Q: The target is a DUF7336 domain-containing protein from Acidobacteriota: MDIVYLLWYVSERENEEDTELLIGVYLSEANARDAISRLNVQPGFVDYPEGFEIHPYKIGQDHWTEGFVRIAEDQVP

The starting antibody Fv, numbered sequentially along each of its heavy (HC) and light (LC) chains, is: VH: QVQLVQSGAEVKKPGSSVKVSCKVSGGTFGNDYSNWVRQAPGQGLEWMGRIWPSADDTNYAQKFQGRVTITADESTSTAYMELSSLRSEDTAVYYCARPDHRRLWDIWGQGTMVTVSS VL: DIQMTQSPSSLSASVGDRVTITCQASQDIGNAVNWYQHKPGKAPNLLISDRKKLQTGVPSRFSGSGSGTHFTFTISSLQPEDIATYYCQHVDYSNRATFGQGTKLEIK

This is the structural model for those sequences.
């Protein structure tokens, strides 16, 4: 088995900071849905349960495959 | 911004297969769901299935299980939907759609007309 | 799987009328309902997300409301360009979707 399921909680609000929480990593979609059932009755989550998302990830795969460039403010013309 | 461009209209005979492509430009491809929806004449919108390309993780509507295959090619940022054993009731416009975020499908392809006729 | 039952299946109204379309989910889905407008020859157009969030560029005459299994879509003052078929939709946590059967809206 080379796929795991990441459960995220994502909340975007107009004029407010976004919330992105990694709730957990699960061996199956069903396990991730069980976690949602445990959490969607808890404070905060109960008010916006639609913020949960299940994303499948392949084990051993690079999901960031490029380098990056750091641009310091004093280097900008 | 993000654009979905689908392959052109097709005319097919019963019993054959069709493969519709959906090229994504201007955004990420591999770590977002790609969905397929169709509408037959006089009918409502029907979800067919979706893929998460980087994990090759698929899920199909029960109605299409066994006849639909959804695939993706990350090197070309293109999703594909193949429907086999075509019948006249498969005549429809086929759409690809992607969530921008939070399961919101606000990015759609232009649609591909598939006509199945004897 | 979650079923979305939409009513009415068709509706005829005059310009300026208030139009209401309803959608019932087979189980509590919180606010996770979206509303689409679909005109012939065009892709479906997302109007309202998460029960009541109006999408950018959508006129304010469109609105949504409701509770866990019962949702309402309203056009406060019908315009000629609003002739279309309207769909409710639920998308689950792993991006599986269900559409209502649609409401065909016509102008008298």
């Amino acid at each position: 088995m080379d796929i795991v399921y990441l459960l995220w909680y994502v909340s975007e609000r107009e004029n407010e900071e976004d919330t992105e929480l990694l709730i957990g990593v699960y061996l199956s979609e069903a396990n991730a849905r069980d976690a949602i059932s445990r959490l969607n009755v808890q404070p905060g989550f109960v008010d916006y349960p639609e913020g949960f998302e299940i994303h499948p990830y392949k084990i051993g795969q690079d999901h960031w495959t490029e380098g990056f460039v750091r641009i310091a403010e004093d280097q900008v013309p | 911004q993000v654009q979905l461009v689908q392959s052109g209209a097709e005319v097919k005979k019963p019993g054959s297969s069709v493969k519709v492509s959906c090229k994504v430009s201007g955004g990420t491809f591999g770590n977002d769901y790609s969905n397929w929806v169709r509408q037959a004449p006089g009918q409502g919108l029907e979800w067919m299935g979706r893929i998460w390309p980087s994990a090759d993780d698929t899920n199909y509507a029960q109605k299409f299980q066994g006849r639909v295959t959804i695939t993706a090619d990350e090197s070309t940022s293109t999703a594909y939907m193949e429907l086999s054993s075509l019948r006249s009731e498969d005549t429809a416009v086929y759409y690809c759609a992607r969530p921008d975020h939070r399961r919101l499908w606000d990015i759609w392809g232009q649609g591909t007309m598939v006509t199945v006729s004897s | 799987d979650i079923q979305m039952t939409q009513s009415p299946s068709s509706l005829s109204a005059s310009v300026g009328d208030r139009v209401t379309i309803t959608c019932q989910a087979s189980q509590d889905i919180g606010n996770a309902v979206n509303w689409y407008q679909h005109k012939p020859g065009k892709a479906p157009n997302l109007l309202i997300s998460d029960r009541k969030k109006l999408q950018t560029g959508v006129p304010s005459r469109f609105s949504g409301s409701g509770s866990g299994t019962h949702f309402t879509f309203t056009i406060s003052s019908l315009q000629p360009e609003d002739i279309a078929t309207y769909y409710c939709q639920h998308v689950d946590y792993s991006n599986r979707a269900t559409f209502g059967q649609g409401t065909k809206l016509e102008i008298k």

A: All structures and binding effects here are computed predictions, with no measurements behind them.

Q: HC Arg103 rests against target Glu50 and hydrogen-bonds to its backbone. Is HC R103K an improvement or a regression over the starting design?

A: Neither; predicted binding is on par, so arginine stays. Lysine lies against target Glu53 instead, which suggests that another long, positive side chain can suit this acidic patch.

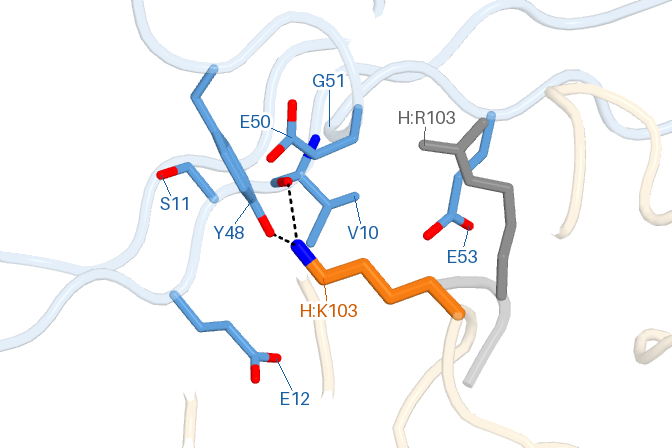
HC R103K, with the old side chain gray, the new one orange and target residues, including Glu50 and Glu53, blue. Each close-up shows one of several predicted models, with close polar atoms joined by dashes; the text follows the consensus of the predictions, so the two can differ.

Q: HC His101 hydrogen-bonds to target Glu12, and LC Ser94 to target Glu29 and Arg33. Is HC H101K with LC S94Y bad news for binding?

A: No, good news: predicted binding rises, and this becomes the current lead. LC Tyr94 packs against target Tyr5, Glu29 and Ile54, while HC Lys101 has no steady partner. Elsewhere, LC Lys53 gains a salt bridge to target Glu12. The ring plausibly helps by covering more surface than serine, but neither change is tested alone.

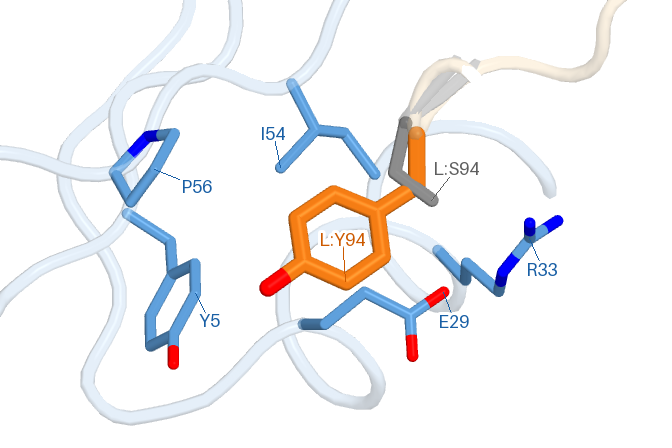
LC S94Y with target Tyr5, Glu29, Arg33, Ile54 and Pro56.

Q: HC Arg102 forms a salt bridge with target Glu12, and LC Tyr94 has the packing just described. How does HC R102Y with LC Y94F compare with the current lead?

A: It matches the lead closely in predicted affinity and is not kept. HC Tyr102 meets target Val10 and hydrogen-bonds to target Asp18, while HC Lys101 takes over the salt bridge. LC Phe94 keeps the tyrosine's contacts and adds target Pro56, so that packing seems to need no hydroxyl.

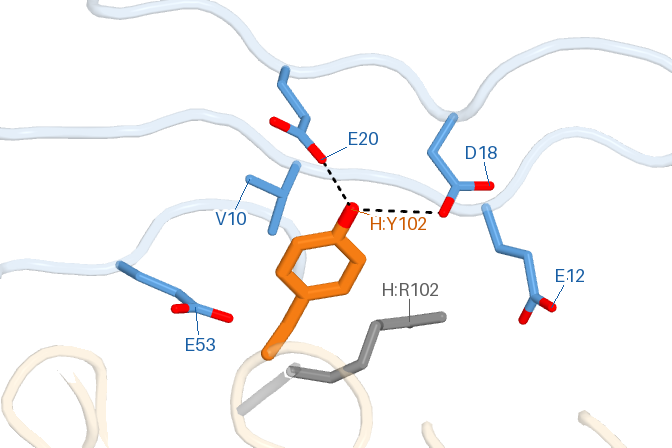
HC R102Y near target Val10, Glu12 and Asp18.

Q: HC Trp52 lies across target His55, Pro56 and Tyr57, hydrogen-bonding to the proline's backbone; HC Leu104 has no steady target contact. Is HC W52I/L104K an improvement or a regression?

A: A large predicted regression, so the lead stands. HC Ile52 still touches target His55 and Pro56 but loses the rest. HC Lys104 forms a salt bridge to target Glu12 as HC Arg102 loses its own. Isoleucine lacks tryptophan's broad ring and NH donor, a likely cost, though the lysine may share the blame.

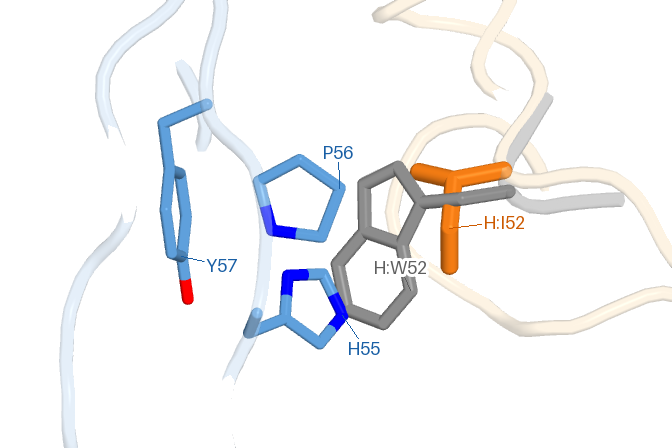
HC W52I beside target His55, Pro56 and Tyr57.

Q: HC Asp57 touches target Pro56, HC Arg103 and LC Asn31 both hydrogen-bond with target Glu50, and LC Arg96 pairs with target Glu29 near the like charge of target Arg33. Is HC D57T/R103I with LC N31Y/R96N bad news?

A: Yes, predicted binding suffers badly, and the mutant is dropped. Its placement on the target is too uncertain to describe new contacts. Removing arginines that face glutamates may contribute, but the changes cannot be separated.

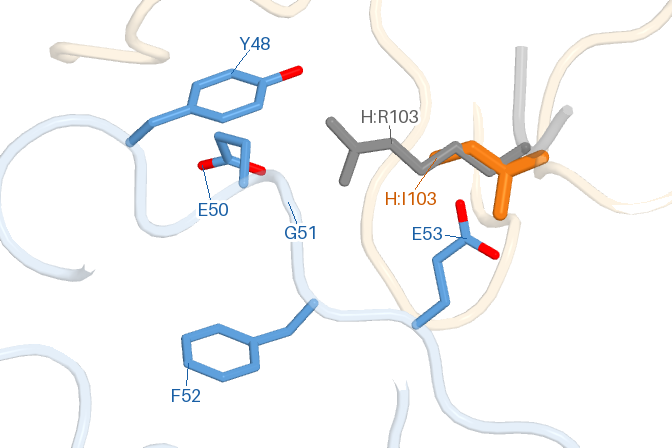
HC R103I with target Tyr48, Glu50 and Glu53.

Q: HC Asn31 hydrogen-bonds to target His63 and HC Arg102 pairs with target Glu12, while HC Ser34 and Asp100 lack steady target contacts. How does HC N31D/S34L/D100H/R102Y compare with the current lead?

A: It is predicted to outperform the lead and replaces it. HC Tyr102 lies along target Val10, Ser11, Glu12 and Asp18, hydrogen-bonding to the serine's backbone and to the aspartate. HC Asp31 keeps the bond to target His63 and packs against it and target Tyr57. HC Leu34 and His100 find no steady partner. The broader packing may help, but HC R102Y also appeared in a neutral mutant, so it cannot take sole credit.

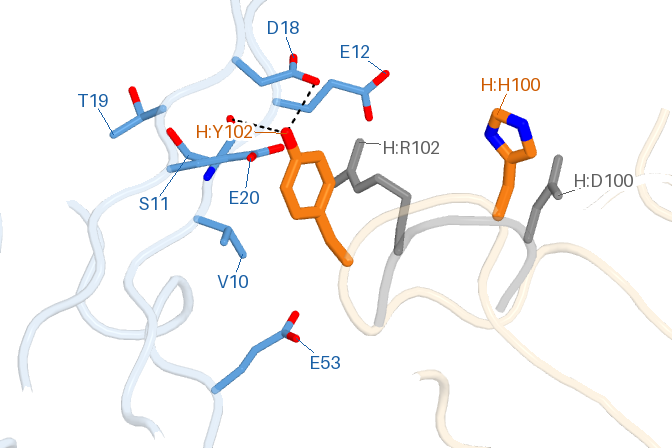
HC D100H/R102Y with target Val10, Ser11, Glu12 and Asp18.

Q: HC Tyr102 now covers that patch, and LC Asp92 forms a salt bridge with target Arg33. Is HC Y102E with LC D92N an improvement or a regression?

A: A predicted regression, so neither is kept. HC Glu102 only grazes target Val10 and Glu53, and neutral LC Asn92 loses the salt bridge. Either that loss or trading a ring for a negative charge among acidic target residues could explain the drop.

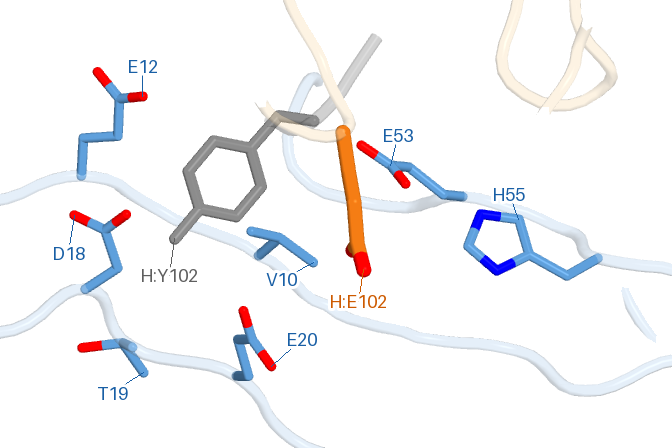
HC Y102E near target Val10, Glu12, Asp18 and Glu53.

Q: LC Asp50 hydrogen-bonds to target Tyr48 and rests against it and target Glu50. Is LC D50Y bad news for binding?

A: No, the prediction is neutral, and aspartate stays. Tyrosine keeps only the contact with target Glu50, and LC Asn31 loses its backbone bond to that residue. The bond to target Tyr48 therefore looks dispensable, or the ring compensates for it.

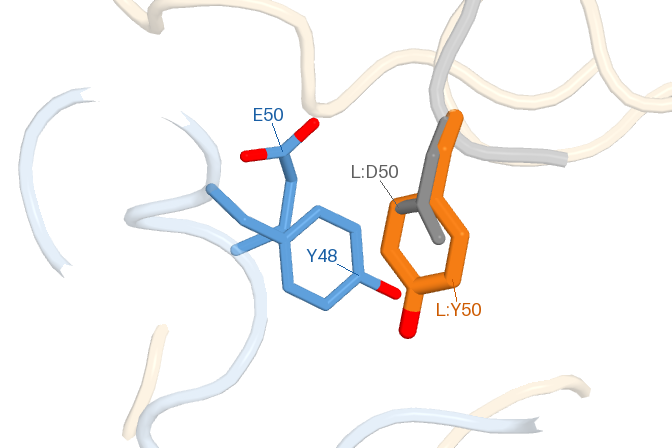
LC D50Y beside target Tyr48 and Glu50.

Q: LC Ala32 just brushes target Glu50. How does LC A32I compare with the current lead in affinity?

A: The two are predicted to match closely, so alanine remains. Isoleucine makes fuller contact with target Glu50, but the backbone bond from LC Asn31 again disappears. Extra hydrophobic bulk beside a charged residue apparently brings no net benefit here.

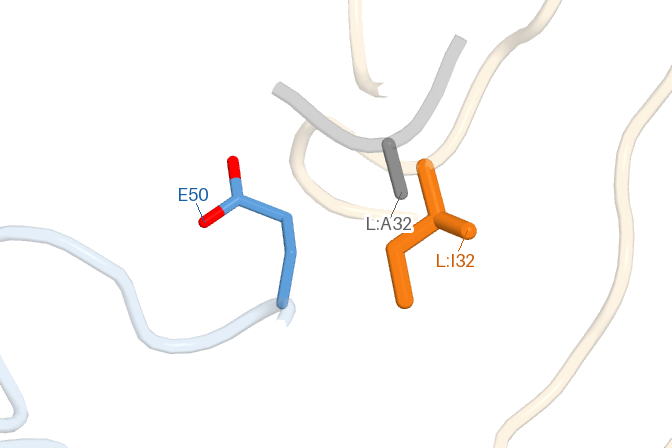
LC A32I next to target Glu50.

Q: The backbone of HC Ser54 bonds to target Gln61, and HC Arg103 holds target Glu50 and Glu53. LC Tyr93 sits against target Ile36, Phe52 and Ile54, with hydrogen bonds to the target backbone at Pro49 and Ile54. LC Tyr94 covers target Tyr5, Glu29, Ile54 and Pro56. Is HC S54T/R103M with LC Y93I/Y94D an improvement or a regression?

A: A severe predicted regression, leaving the lead unchanged. No reliable bound arrangement emerges, so new contacts are unknown. Stripping both rings from a largely hydrophobic surface and placing aspartate near target Glu29 are plausible causes, though the HC changes may matter too.

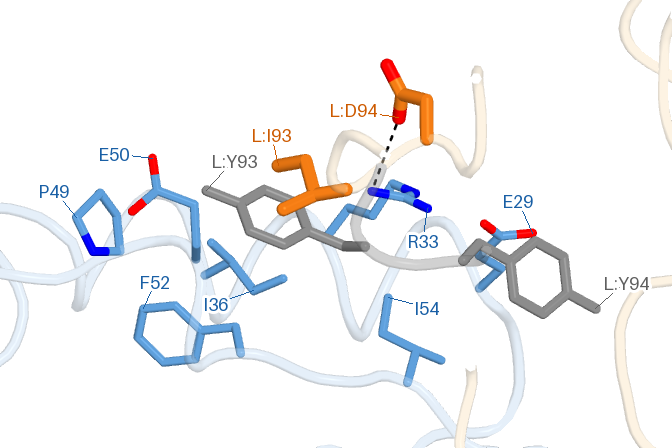
LC Y93I/Y94D with target Glu29, Ile36, Phe52 and Ile54.

Q: HC Asp32 makes no steady contact with the target. Is HC D32Y bad news for binding?

A: No, good news: computed binding improves, making this the current lead. Tyrosine has no steady target contact either. Elsewhere, HC Arg103 gains a hydrogen bond to target Tyr48, and LC Asn31 stops packing against target Glu50. The gain belongs to this one change, but the contacts do not clearly explain it. It might reflect altered loop shape or less negative charge facing an acidic target.

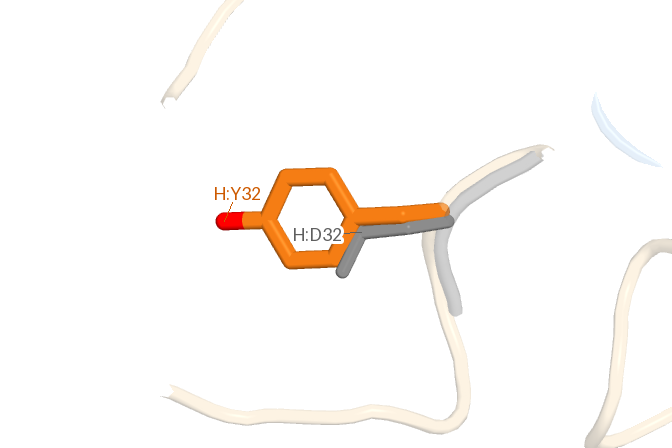
HC D32Y, with no target residue near enough to be drawn.

Q: HC Asp57 touches target Pro56. HC Tyr102 now spans target Val10, Ser11, Glu12, Asp18 and Glu20, hydrogen-bonding to Asp18 and Glu20. How does HC D57A/Y102W compare with the current lead?

A: It falls short in predicted affinity and is set aside. Alanine still touches the proline. Tryptophan keeps target Val10 and Glu20 but trades the other partners for target Trp8, Glu53 and His55. The bond to target Asp18 goes, and HC Lys101 switches from that residue to target Glu20. The larger ring may fit less well, although its effect is not isolated.

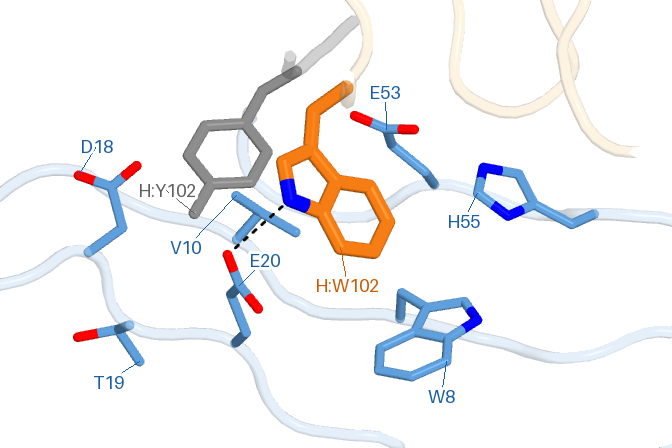
HC Y102W among target Trp8, Val10, Asp18, Glu20 and His55.

Q: HC Tyr33 hydrogen-bonds to the backbone of target Ile54 and leans on target Pro56, while LC Arg96 pairs with target Glu29. Is HC Y33T with LC R96H an improvement or a regression?

A: A large regression in modelled binding, so the lead holds. Neither new residue keeps a steady target contact, and HC Trp52 loses its bond to target Pro56 and its contact with target Tyr57. The shorter side chains probably cannot reach the old partners, and the disturbance seems to spread.

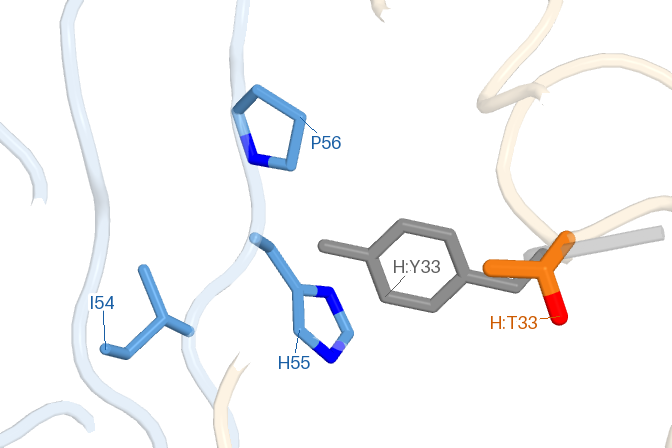
HC Y33T beside target Ile54, His55 and Pro56.

Q: HC Ser54 bonds to target Gln61, HC Asp57 touches target Pro56, and LC Tyr93 and Tyr94 pack around target Ile54. Is HC S54H/D57M with LC Y93K/Y94F bad news?

A: Yes, predicted binding drops sharply, and none is carried forward. HC His54 reaches target Tyr57, Lys58, Gln61 and His63, and HC Met57 retains the proline contact. However, LC Lys93 only skims the surface, losing the backbone pairing with target Ile54, and LC Phe94 moves to target Arg33. Since LC Y94F appeared in a neutral mutant, a charge at the hydrophobic site of LC Tyr93 is the likelier culprit, though unproven.

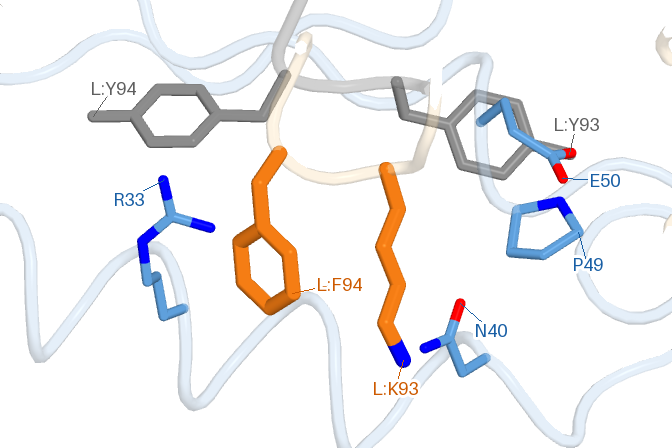
LC Y93K/Y94F near target Arg33, Asn40, Pro49 and Glu50, with the old binder overlaid on the new pose.

Q: HC Asp31 contacts target Tyr57 and His63, HC Ala55 touches target Pro56, HC Tyr102 bonds to target Asp18 and Glu20, and LC Asp50 bonds to target Tyr48. How does HC D31S/A55V/Y102F with LC D50N compare with the current lead?

A: It is predicted to fall far short and is not adopted. The binder shifts on the target. HC Ser31 loses the hydrogen bond to target His63, HC Val55 adds target Ile3 and Lys58, and LC Asn50 reaches target Glu12 while keeping target Tyr48. HC Phe102 packs where tryptophan did, without hydrogen bonds. The missing hydroxyl may matter, but the shift and the accompanying changes obscure the cause.

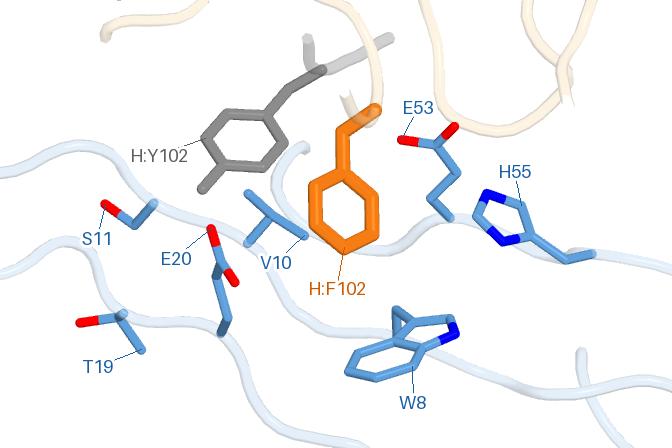
HC Y102F among target Trp8, Val10, Glu20, Glu53 and His55.

Q: Which design is best overall?

A: The one carrying HC N31D/D32Y/S34L/D100H/H101K/R102Y and LC S94Y. It is predicted to bind far better than the start, with a confidently modelled interface: VH: QVQLVQSGAEVKKPGSSVKVSCKVSGGTFGDYYLNWVRQAPGQGLEWMGRIWPSADDTNYAQKFQGRVTITADESTSTAYMELSSLRSEDTAVYYCARPHKYRLWDIWGQGTMVTVSS VL: DIQMTQSPSSLSASVGDRVTITCQASQDIGNAVNWYQHKPGKAPNLLISDRKKLQTGVPSRFSGSGSGTHFTFTISSLQPEDIATYYCQHVDYYNRATFGQGTKLEIK

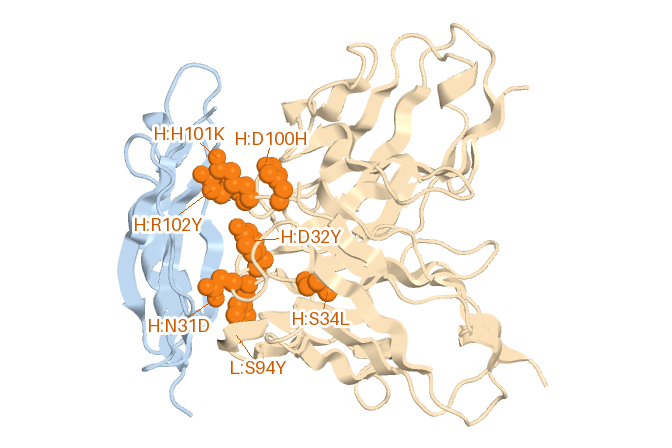
The final complex, with the target pale blue, the binder pale orange and side chains that differ from the start as orange spheres.

Q: What does this target want from a binder?

A: The predictions favor aromatic side chains along the target strand from Phe52 to Tyr57. HC Tyr33, HC Trp52 and LC Tyr93 combine packing with hydrogen bonds to its backbone, and a ring at LC position 94 extends the coverage. At HC position 102 they favor tyrosine, which can both cover target Val10 and bond to target Asp18 and Glu20.

Around this core they favor complementary charges: HC Lys101 by target Asp18, arginine or lysine at HC position 103 near target Glu50 and Glu53, LC Arg96 by target Glu29, and LC Asp92 by target Arg33. Tyrosine is also preferred to aspartate at HC position 32, even without direct contact.

Extra bulk at LC positions 50 and 32 brings no predicted gain. The changes to avoid are replacing core rings with smaller or charged residues, exchanging HC Tyr102 even for another aromatic, and removing the LC salt bridges to target Glu29 and Arg33, though each of these warnings rests on mutants with several changes.